The target is the UPF0250 protein H7242_19740 from Pseudomonadota: MASQPPVNPAAEPPAELPDFSRDIPPEQSLIEYPSAFPIKVMGLQVDGFVDAVVAVARQFDPGLDVATLERRPSSSGKYLGLTITVNATSRAQLDALYRTLSAHPMVKVVL

The starting binder is a nanobody, numbered sequentially along its chain: EVQLVESGGGVVQPGGSLRLSCAASGFTFSSYNMYWYRQAAGIERELIAAIFISGSKFYVDSVKGRFTISRDNSENTMYLQMNSLRAEDTGLYYCARDKEPNSDFGFNEEDLASWGQGTLVTVSS

Structure prediction before any mutation:
Amino acid sequence: MASQPPVNPAAEPPAELPDFSRDIPPEQSLIEYPSAFPIKVMGLQVDGFVDAVVAVARQFDPGLDVATLERRPSSSGKYLGLTITVNATSRAQLDALYRTLSAHPMVKVVL
Amino acid sequence: EVQLVESGGGVVQPGGSLRLSCAASGFTFSSYNMYWYRQAAGIERELIAAIFISGSKFYVDSVKGRFTISRDNSENTMYLQMNSLRAEDTGLYYCARDKEPNSDFGFNEEDLASWGQGTLVTVSS
Repeated sequence: MASQPPVNPAAEPPAELPDFSRDIPPEQSLIEYPSAFPIKVMGLQVDGFVDAVVAVARQFDPGLDVATLERRPSSSGKYLGLTITVNATSRAQLDALYRTLSAHPMVKVVL
Repeated sequence: EVQLVESGGGVVQPGGSLRLSCAASGFTFSSYNMYWYRQAAGIERELIAAIFISGSKFYVDSVKGRFTISRDNSENTMYLQMNSLRAEDTGLYYCARDKEPNSDFGFNEEDLASWGQGTLVTVSS
């Protein structure tokens, strides 16, 4: 599979879009693995949004506990912010998760 | 002291372009998500765009594809490039900062602090 992996034996994948690699905040360079890693995701507050985000997250963390999911609707109710806390096991896993979330049609922003 | 100063507003015809700036001082600019809000007459101030410390950007549907938010951390300045302007884009444009560094989404005004005085954009034929 080529999409990510320009995997080579010595390296973690390069940082990726959505600018994870180019504009990585300094605190992300200190991530220890494994760790509980909160990811903030926003989209329109519509049916299926929460399920879609959970389904994507479970591809990378099958043990994801949805009871820990935090929800924060906008005051107008148009948007919904979610915080999903995943068991981050490697930089490559996090990069792939961010990329998959960012590409999802229901997802407007991943932080 | 924390200051945000908007500039670049003016009068333009429909279809025109403007570039707004938000000059920031008094805080570590690169540590905060930054936001553009807009207030039309008789309407509550509404979020229109955000740029996060990660580099991610958000736009409401009414401006997506026409407006581009950006930031220059070395100049402590955020920008809003507005293209294909419409009459409904008329209003006061404000920049704002999160209450705390690296915070959550700021689509509720209660989550934000430090507002500028606004720069007026008028789109009229």

The site lies mostly on strands, where the target's V41, M42, Y79, V109 and L111 offer a hydrophobic surface alongside its basic K40, R72 and K108 and a loop carrying S74 and S75. Every structure here, like every gain, loss or tie, is a computational estimate rather than a measurement. Mutations are always on the binder, and each round starts from "the parent", the best design so far, which only an improvement replaces.

Round 1 combines D104->Q and F105->Y in CDR3. D104 forms a salt bridge with target R72, while F105 sits against target K40, V41, M42, G81, V109 and L111. The prediction places the pair below the parent. No reliable pose emerges, and either the lost charge or the added hydroxyl could be responsible.

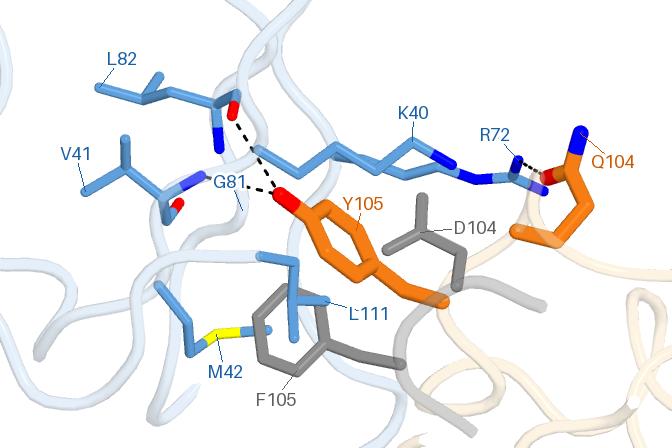
D104->Q and F105->Y, old side chains gray and new ones orange, with target M42, R72 and L111 in blue. The close-ups each come from a single predicted structure, whose polar contacts are dashed; the text follows the consensus of the predictions, so the two can differ.

Round 2 is S54->R in CDR2, where the serine only grazes target D23, P25, V110 and L111: predicted binding holds steady. The pose shifts, the arginine merely brushes the target, and binder F58 loses target V109.

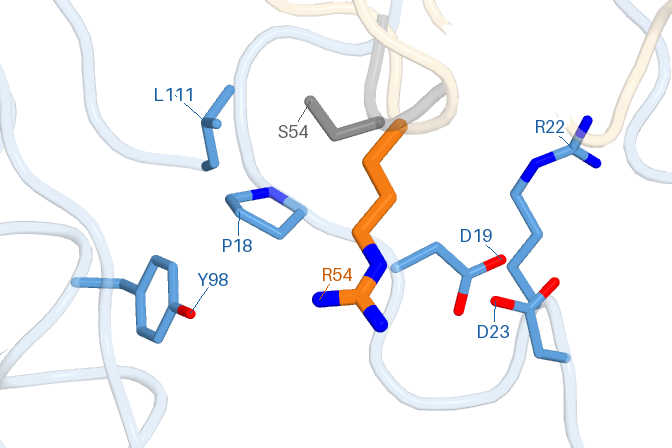
S54->R near target D19, R22 and D23, with the old binder overlaid on the new pose.

Round 3 pairs S56->I with F58->V in CDR2. S56 hydrogen-bonds to the target's V110 backbone, and F58 rests on target M42, Y79, K108 and V109. If these go ahead, the parent is expected to be the far better binder. There is no dependable pose; losing the ring, the hydrogen bond or both may explain it.

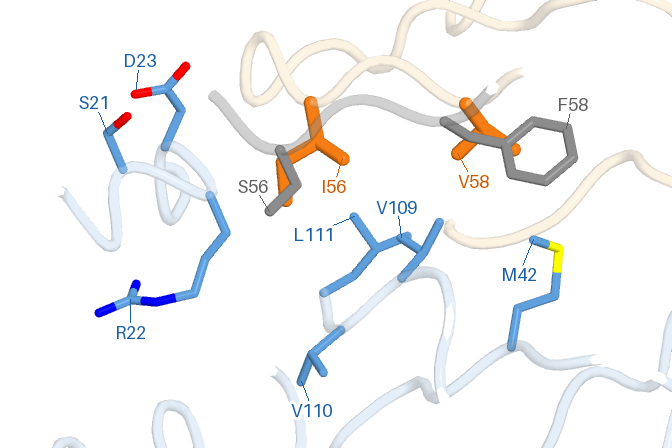
S56->I and F58->V with target M42, V109 and V110.

Round 4 applies D111->Q to CDR3's other salt bridge with target R72. It is predicted to be detrimental to binding. The pose is uncertain, but a neutral amide is presumably a poorer partner for arginine than a carboxylate.

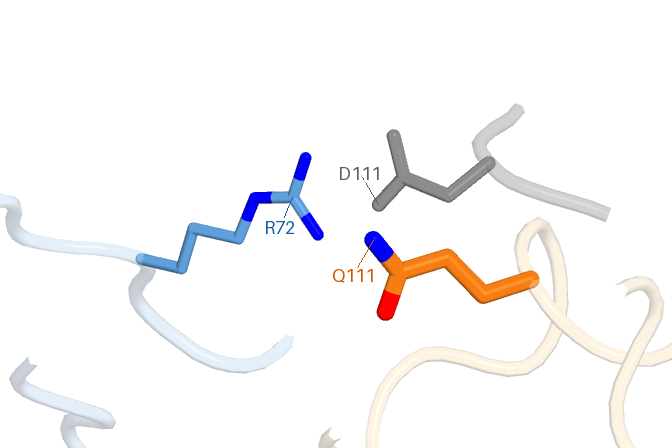
D111->Q beside target R72.

Round 5 tries S54->T on the serine that skims target D23, P25, V110 and L111. Honestly, the modelled mutant looks like a wash. Threonine only grazes L111, and with arginine also neutral, this position seems peripheral.

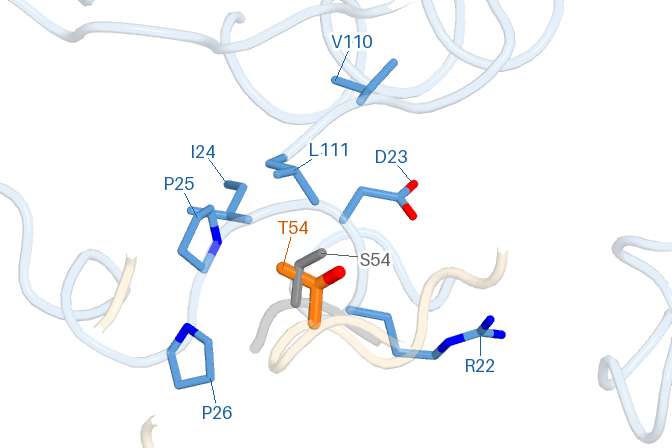
S54->T near target D23, P25 and L111.

Round 6 makes F105->N alone, replacing the ring that reaches target M42, V109 and L111. The calculation puts it below the parent. It has no convincing pose, and a small polar amide probably suits this greasy patch poorly.

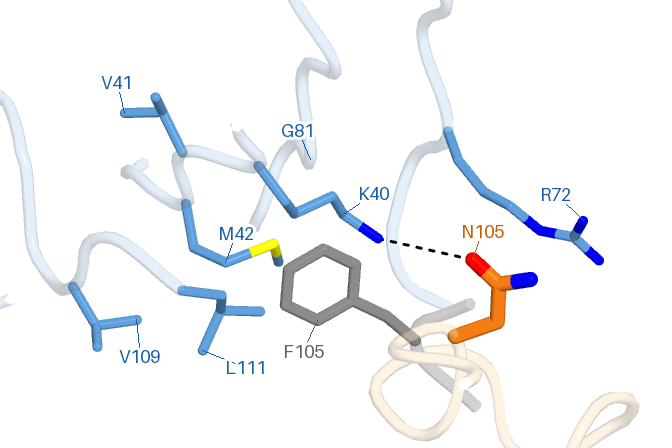
F105->N with target V41, M42 and L111.

Round 7 is F52->Y, on the CDR2 ring lying against target V109 and L111: predicted binding improves, and this becomes the parent. Tyrosine keeps both contacts while the pose shifts. Binder D61 and E110 gain salt bridges to target K78 and R72 respectively, while binder D104 loses R72 and F58 loses K108. The benefit may come from that reseating, since the hydroxyl has no evident partner.

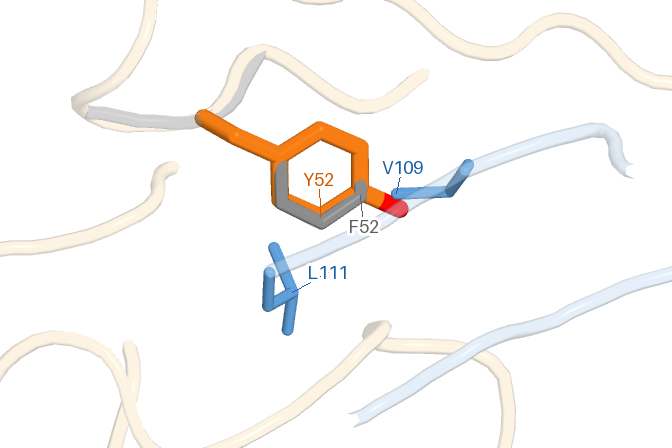
F52->Y with target V109 and L111, the old binder overlaid on the new pose.

Round 8 tries F105->L, where the ring still spans target K40, V41, M42, G81, V109 and L111. With this change, the parent is expected to remain the better binder. Leucine holds only M42, and the shifted pose loses binder D61's bridge to target K78. Hydrophobicity alone seems insufficient without the ring's breadth.

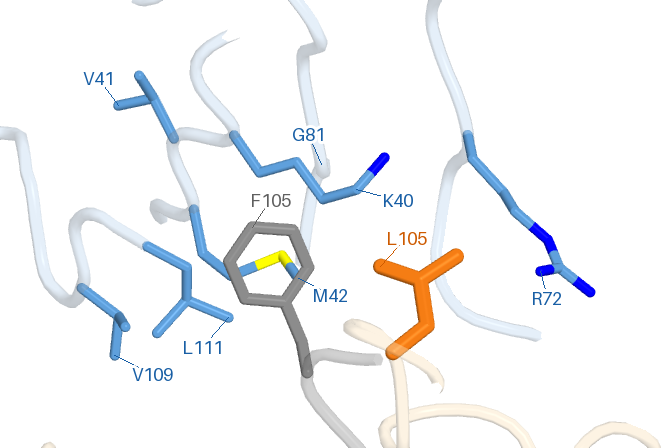
F105->L with target K40, M42, V109 and L111.

Round 9 combines F105->V with N108->Q in CDR3. F105 covers that same patch, while N108 leans on target S74 and hydrogen-bonds to the P73 and S75 backbone. The pair is predicted to be strongly detrimental. No trustworthy pose results. Valine may be too small or glutamine too long, and the two effects cannot be separated.

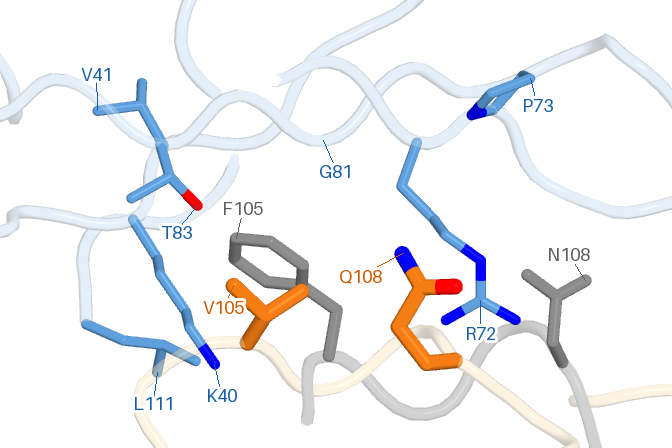
F105->V and N108->Q overlaid on the parent's pose, with target K40, R72, P73 and L111.

Round 10 makes N102->Y, at a CDR3 residue just in reach of target L111. The modelled mutant looks like a tie. Tyrosine meets target P25 and its backbone hydrogen-bonds to target K40. As the pose shifts, binder D104 regains its salt bridge but D61 loses its own, so gains and losses plausibly cancel.

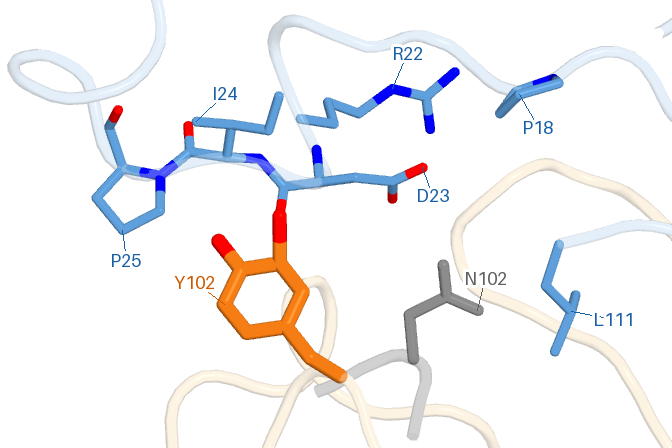
N102->Y near target D23, P25 and L111.

Round 11 is N108->H, changing the asparagine that contacts target S74 and the P73 and S75 backbone. The prediction places it above the parent, so it is carried forward. Histidine keeps S74 and the P73 hydrogen bond, gives up S75, and lies against target R72. With the shift in pose, binder D104 bridges to R72 again and S103 loses a backbone hydrogen bond to target K40. A flat polar ring likely helps by packing and hydrogen-bonding at once.

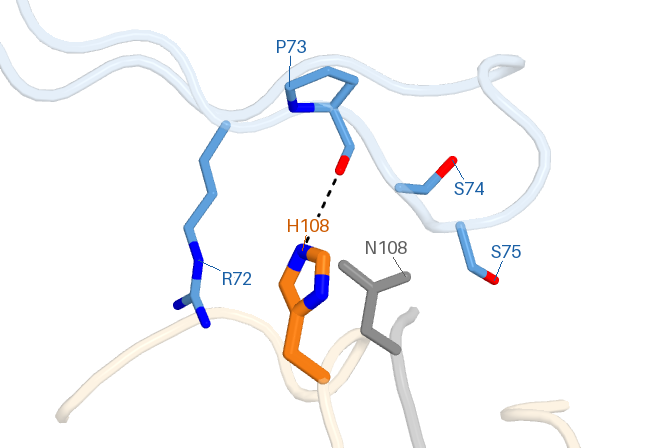
N108->H with target R72, P73, S74 and S75.

Round 12 is Y52->V, replacing the ring on target V109 and L111: computed binding deteriorates sharply. The pose is unresolved. Phenylalanine and tyrosine both reach those residues, and valine is probably too short.

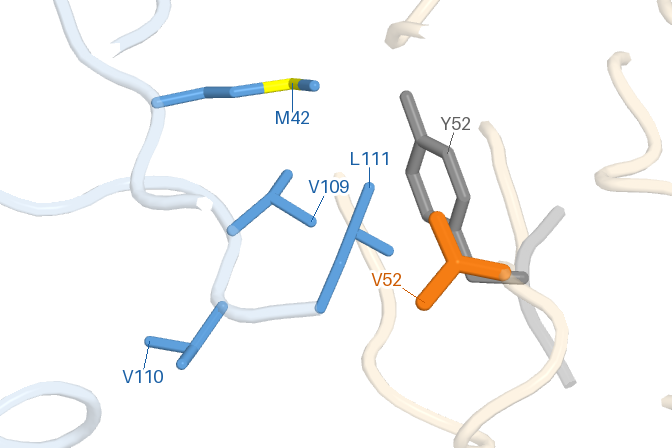
Y52->V with target M42, V109 and L111.

Round 13 tries H108->A on the histidine that engages target R72, P73 and S74. If it goes ahead, the parent is expected to bind far better than the mutant. The binder adopts a different pose, with no lasting contact from alanine, which suggests that this side chain helps anchor CDR3.

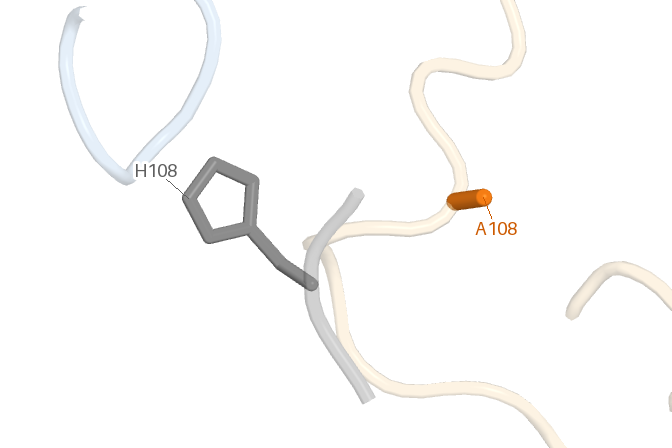
H108->A with the old binder overlaid on the new pose and no target residue close enough to draw.

Round 14 makes S56->A in CDR2, where the serine by now has no stable target contact. It is predicted to be neutral. The pose shifts, but alanine finds no partner either, so there was probably little to lose.

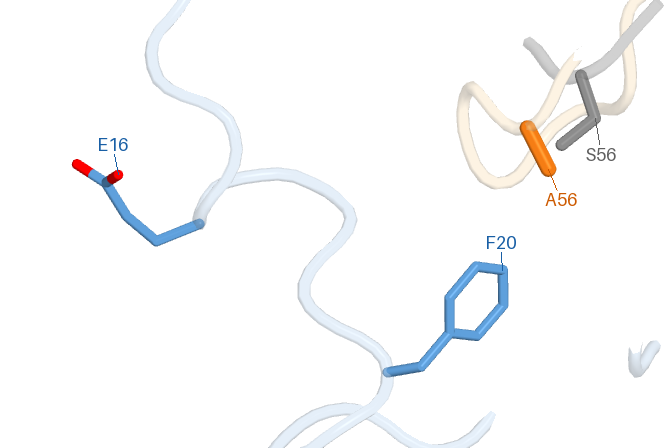
S56->A near target E16 and F20.

Round 15 pairs S56->Q, at that same unengaged serine, with D104->I, at a salt bridge to target R72. The modelled double mutant looks like a step backward. In a shifted pose, glutamine hydrogen-bonds to the target's V110 backbone, while isoleucine only skims target R72 and L111. The lost charge is the likelier cause, though it is not isolated.

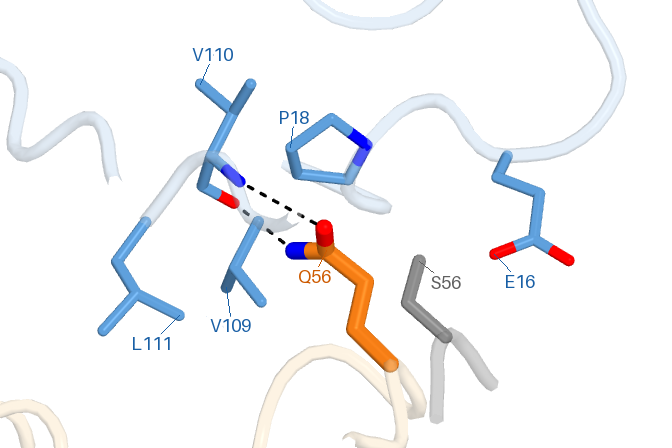
S56->Q with target V109, V110 and L111.

Round 16 combines I53->L and Y59->N in CDR2. I53 has no persistent contact, and Y59 just brushes target Y79. The calculation ranks the pair above the parent, and both are kept. Leucine grazes target D23, asparagine makes no lasting contact, and the pose shifts so that binder D61 gains a backbone hydrogen bond to target Y79. The mutated residues' own contacts do not explain the gain, and neither can claim it alone.

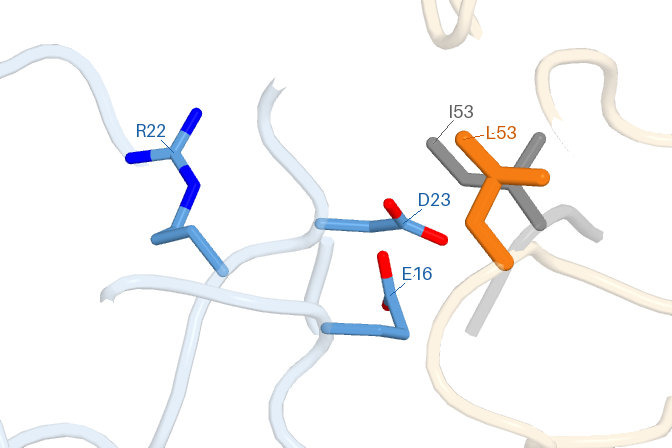
I53->L near target E16, R22 and D23.

Round 17 repeats S56->A on this new parent, where the serine still lacks a partner: predicted binding is about unchanged. The pose shifts and alanine just reaches target V109, again suggesting that the hydroxyl is dispensable here.

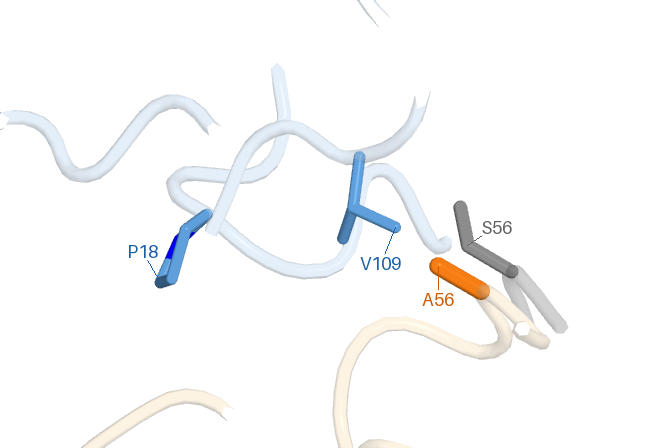
S56->A near target P18 and V109.

Round 18 joins S30->R, at a CDR1 position with no regular contact, to H108->V, at the histidine on target R72, P73 and S74. With both in place, the mutant is expected to fall far short of the parent. No credible pose appears. Valine lacks both the ring and the side-chain hydrogen bond, which fits the alanine result, though the arginine could contribute.

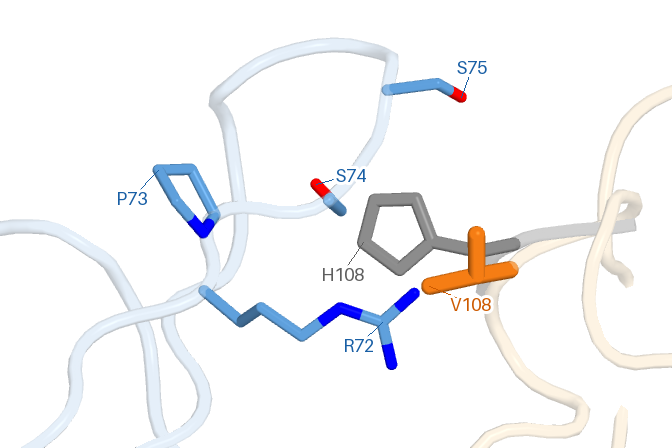
H108->V overlaid on the parent's pose, with target R72, P73 and S74.

Round 19 combines N102->G and F105->M. N102 grazes target L111, and F105 covers target K40, V41, M42, G81, V109 and L111. The pair is predicted to be severely detrimental. Glycine only brushes K40, while methionine keeps K40, M42 and G81 but misses V41, V109 and L111. The shifted pose adds contacts elsewhere but breaks binder D104's bridge to target R72. Thinner packing probably matters, and glycine may also loosen the loop.

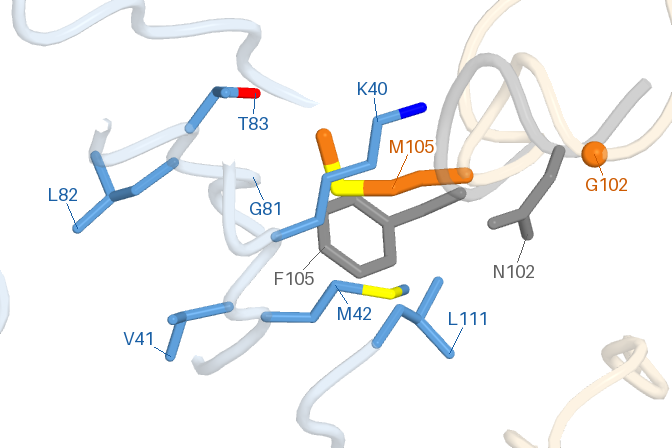
N102->G and F105->M with target K40, M42 and G81, the old binder overlaid on the new pose.

The best design is the one from round 16, carrying F52->Y, I53->L, Y59->N and N108->H. It is predicted to bind far better than the start, with moderate confidence in the modelled interface: EVQLVESGGGVVQPGGSLRLSCAASGFTFSSYNMYWYRQAAGIERELIAAIYLSGSKFNVDSVKGRFTISRDNSENTMYLQMNSLRAEDTGLYYCARDKEPNSDFGFHEEDLASWGQGTLVTVSS

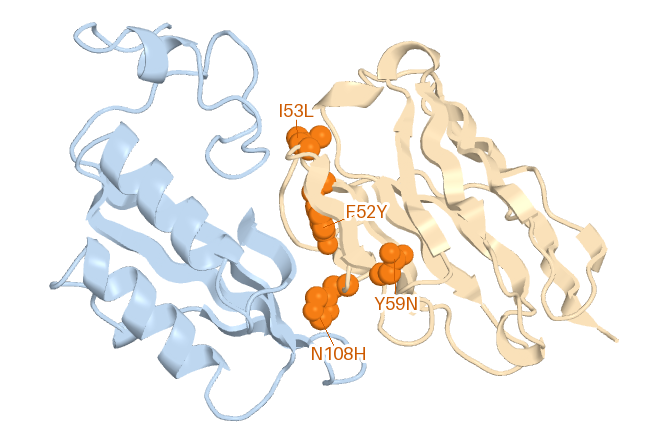
The final complex, target pale blue and binder pale orange, with side chains that differ from the start as orange spheres.

For this target, the predictions favor aromatic rings over the hydrophobic strands. Binder F105 covers the patch around target M42, V109 and L111, and every variant replacing it fares worse. Position 52 prefers tyrosine to phenylalanine against target V109 and L111. Binder F58 and F107 both rest on target M42 and Y79, although F58 is changed only in a pair and F107 never.

Around target R72, the predictions favor acids at binder 104, 110 and 111, with the cleanest evidence for D111, plus a histidine at 108 that packs against the arginine and hydrogen-bonds to the target's P73 backbone. Framework D61 adds a salt bridge to target K78. Binder L53 and N59 are favored as a pair, while the single changes at 54, 56 and 102 make little difference. What to avoid is shrinking the rings at 52, 105 or 108 to small or aliphatic side chains, and neutralizing the acids that face R72.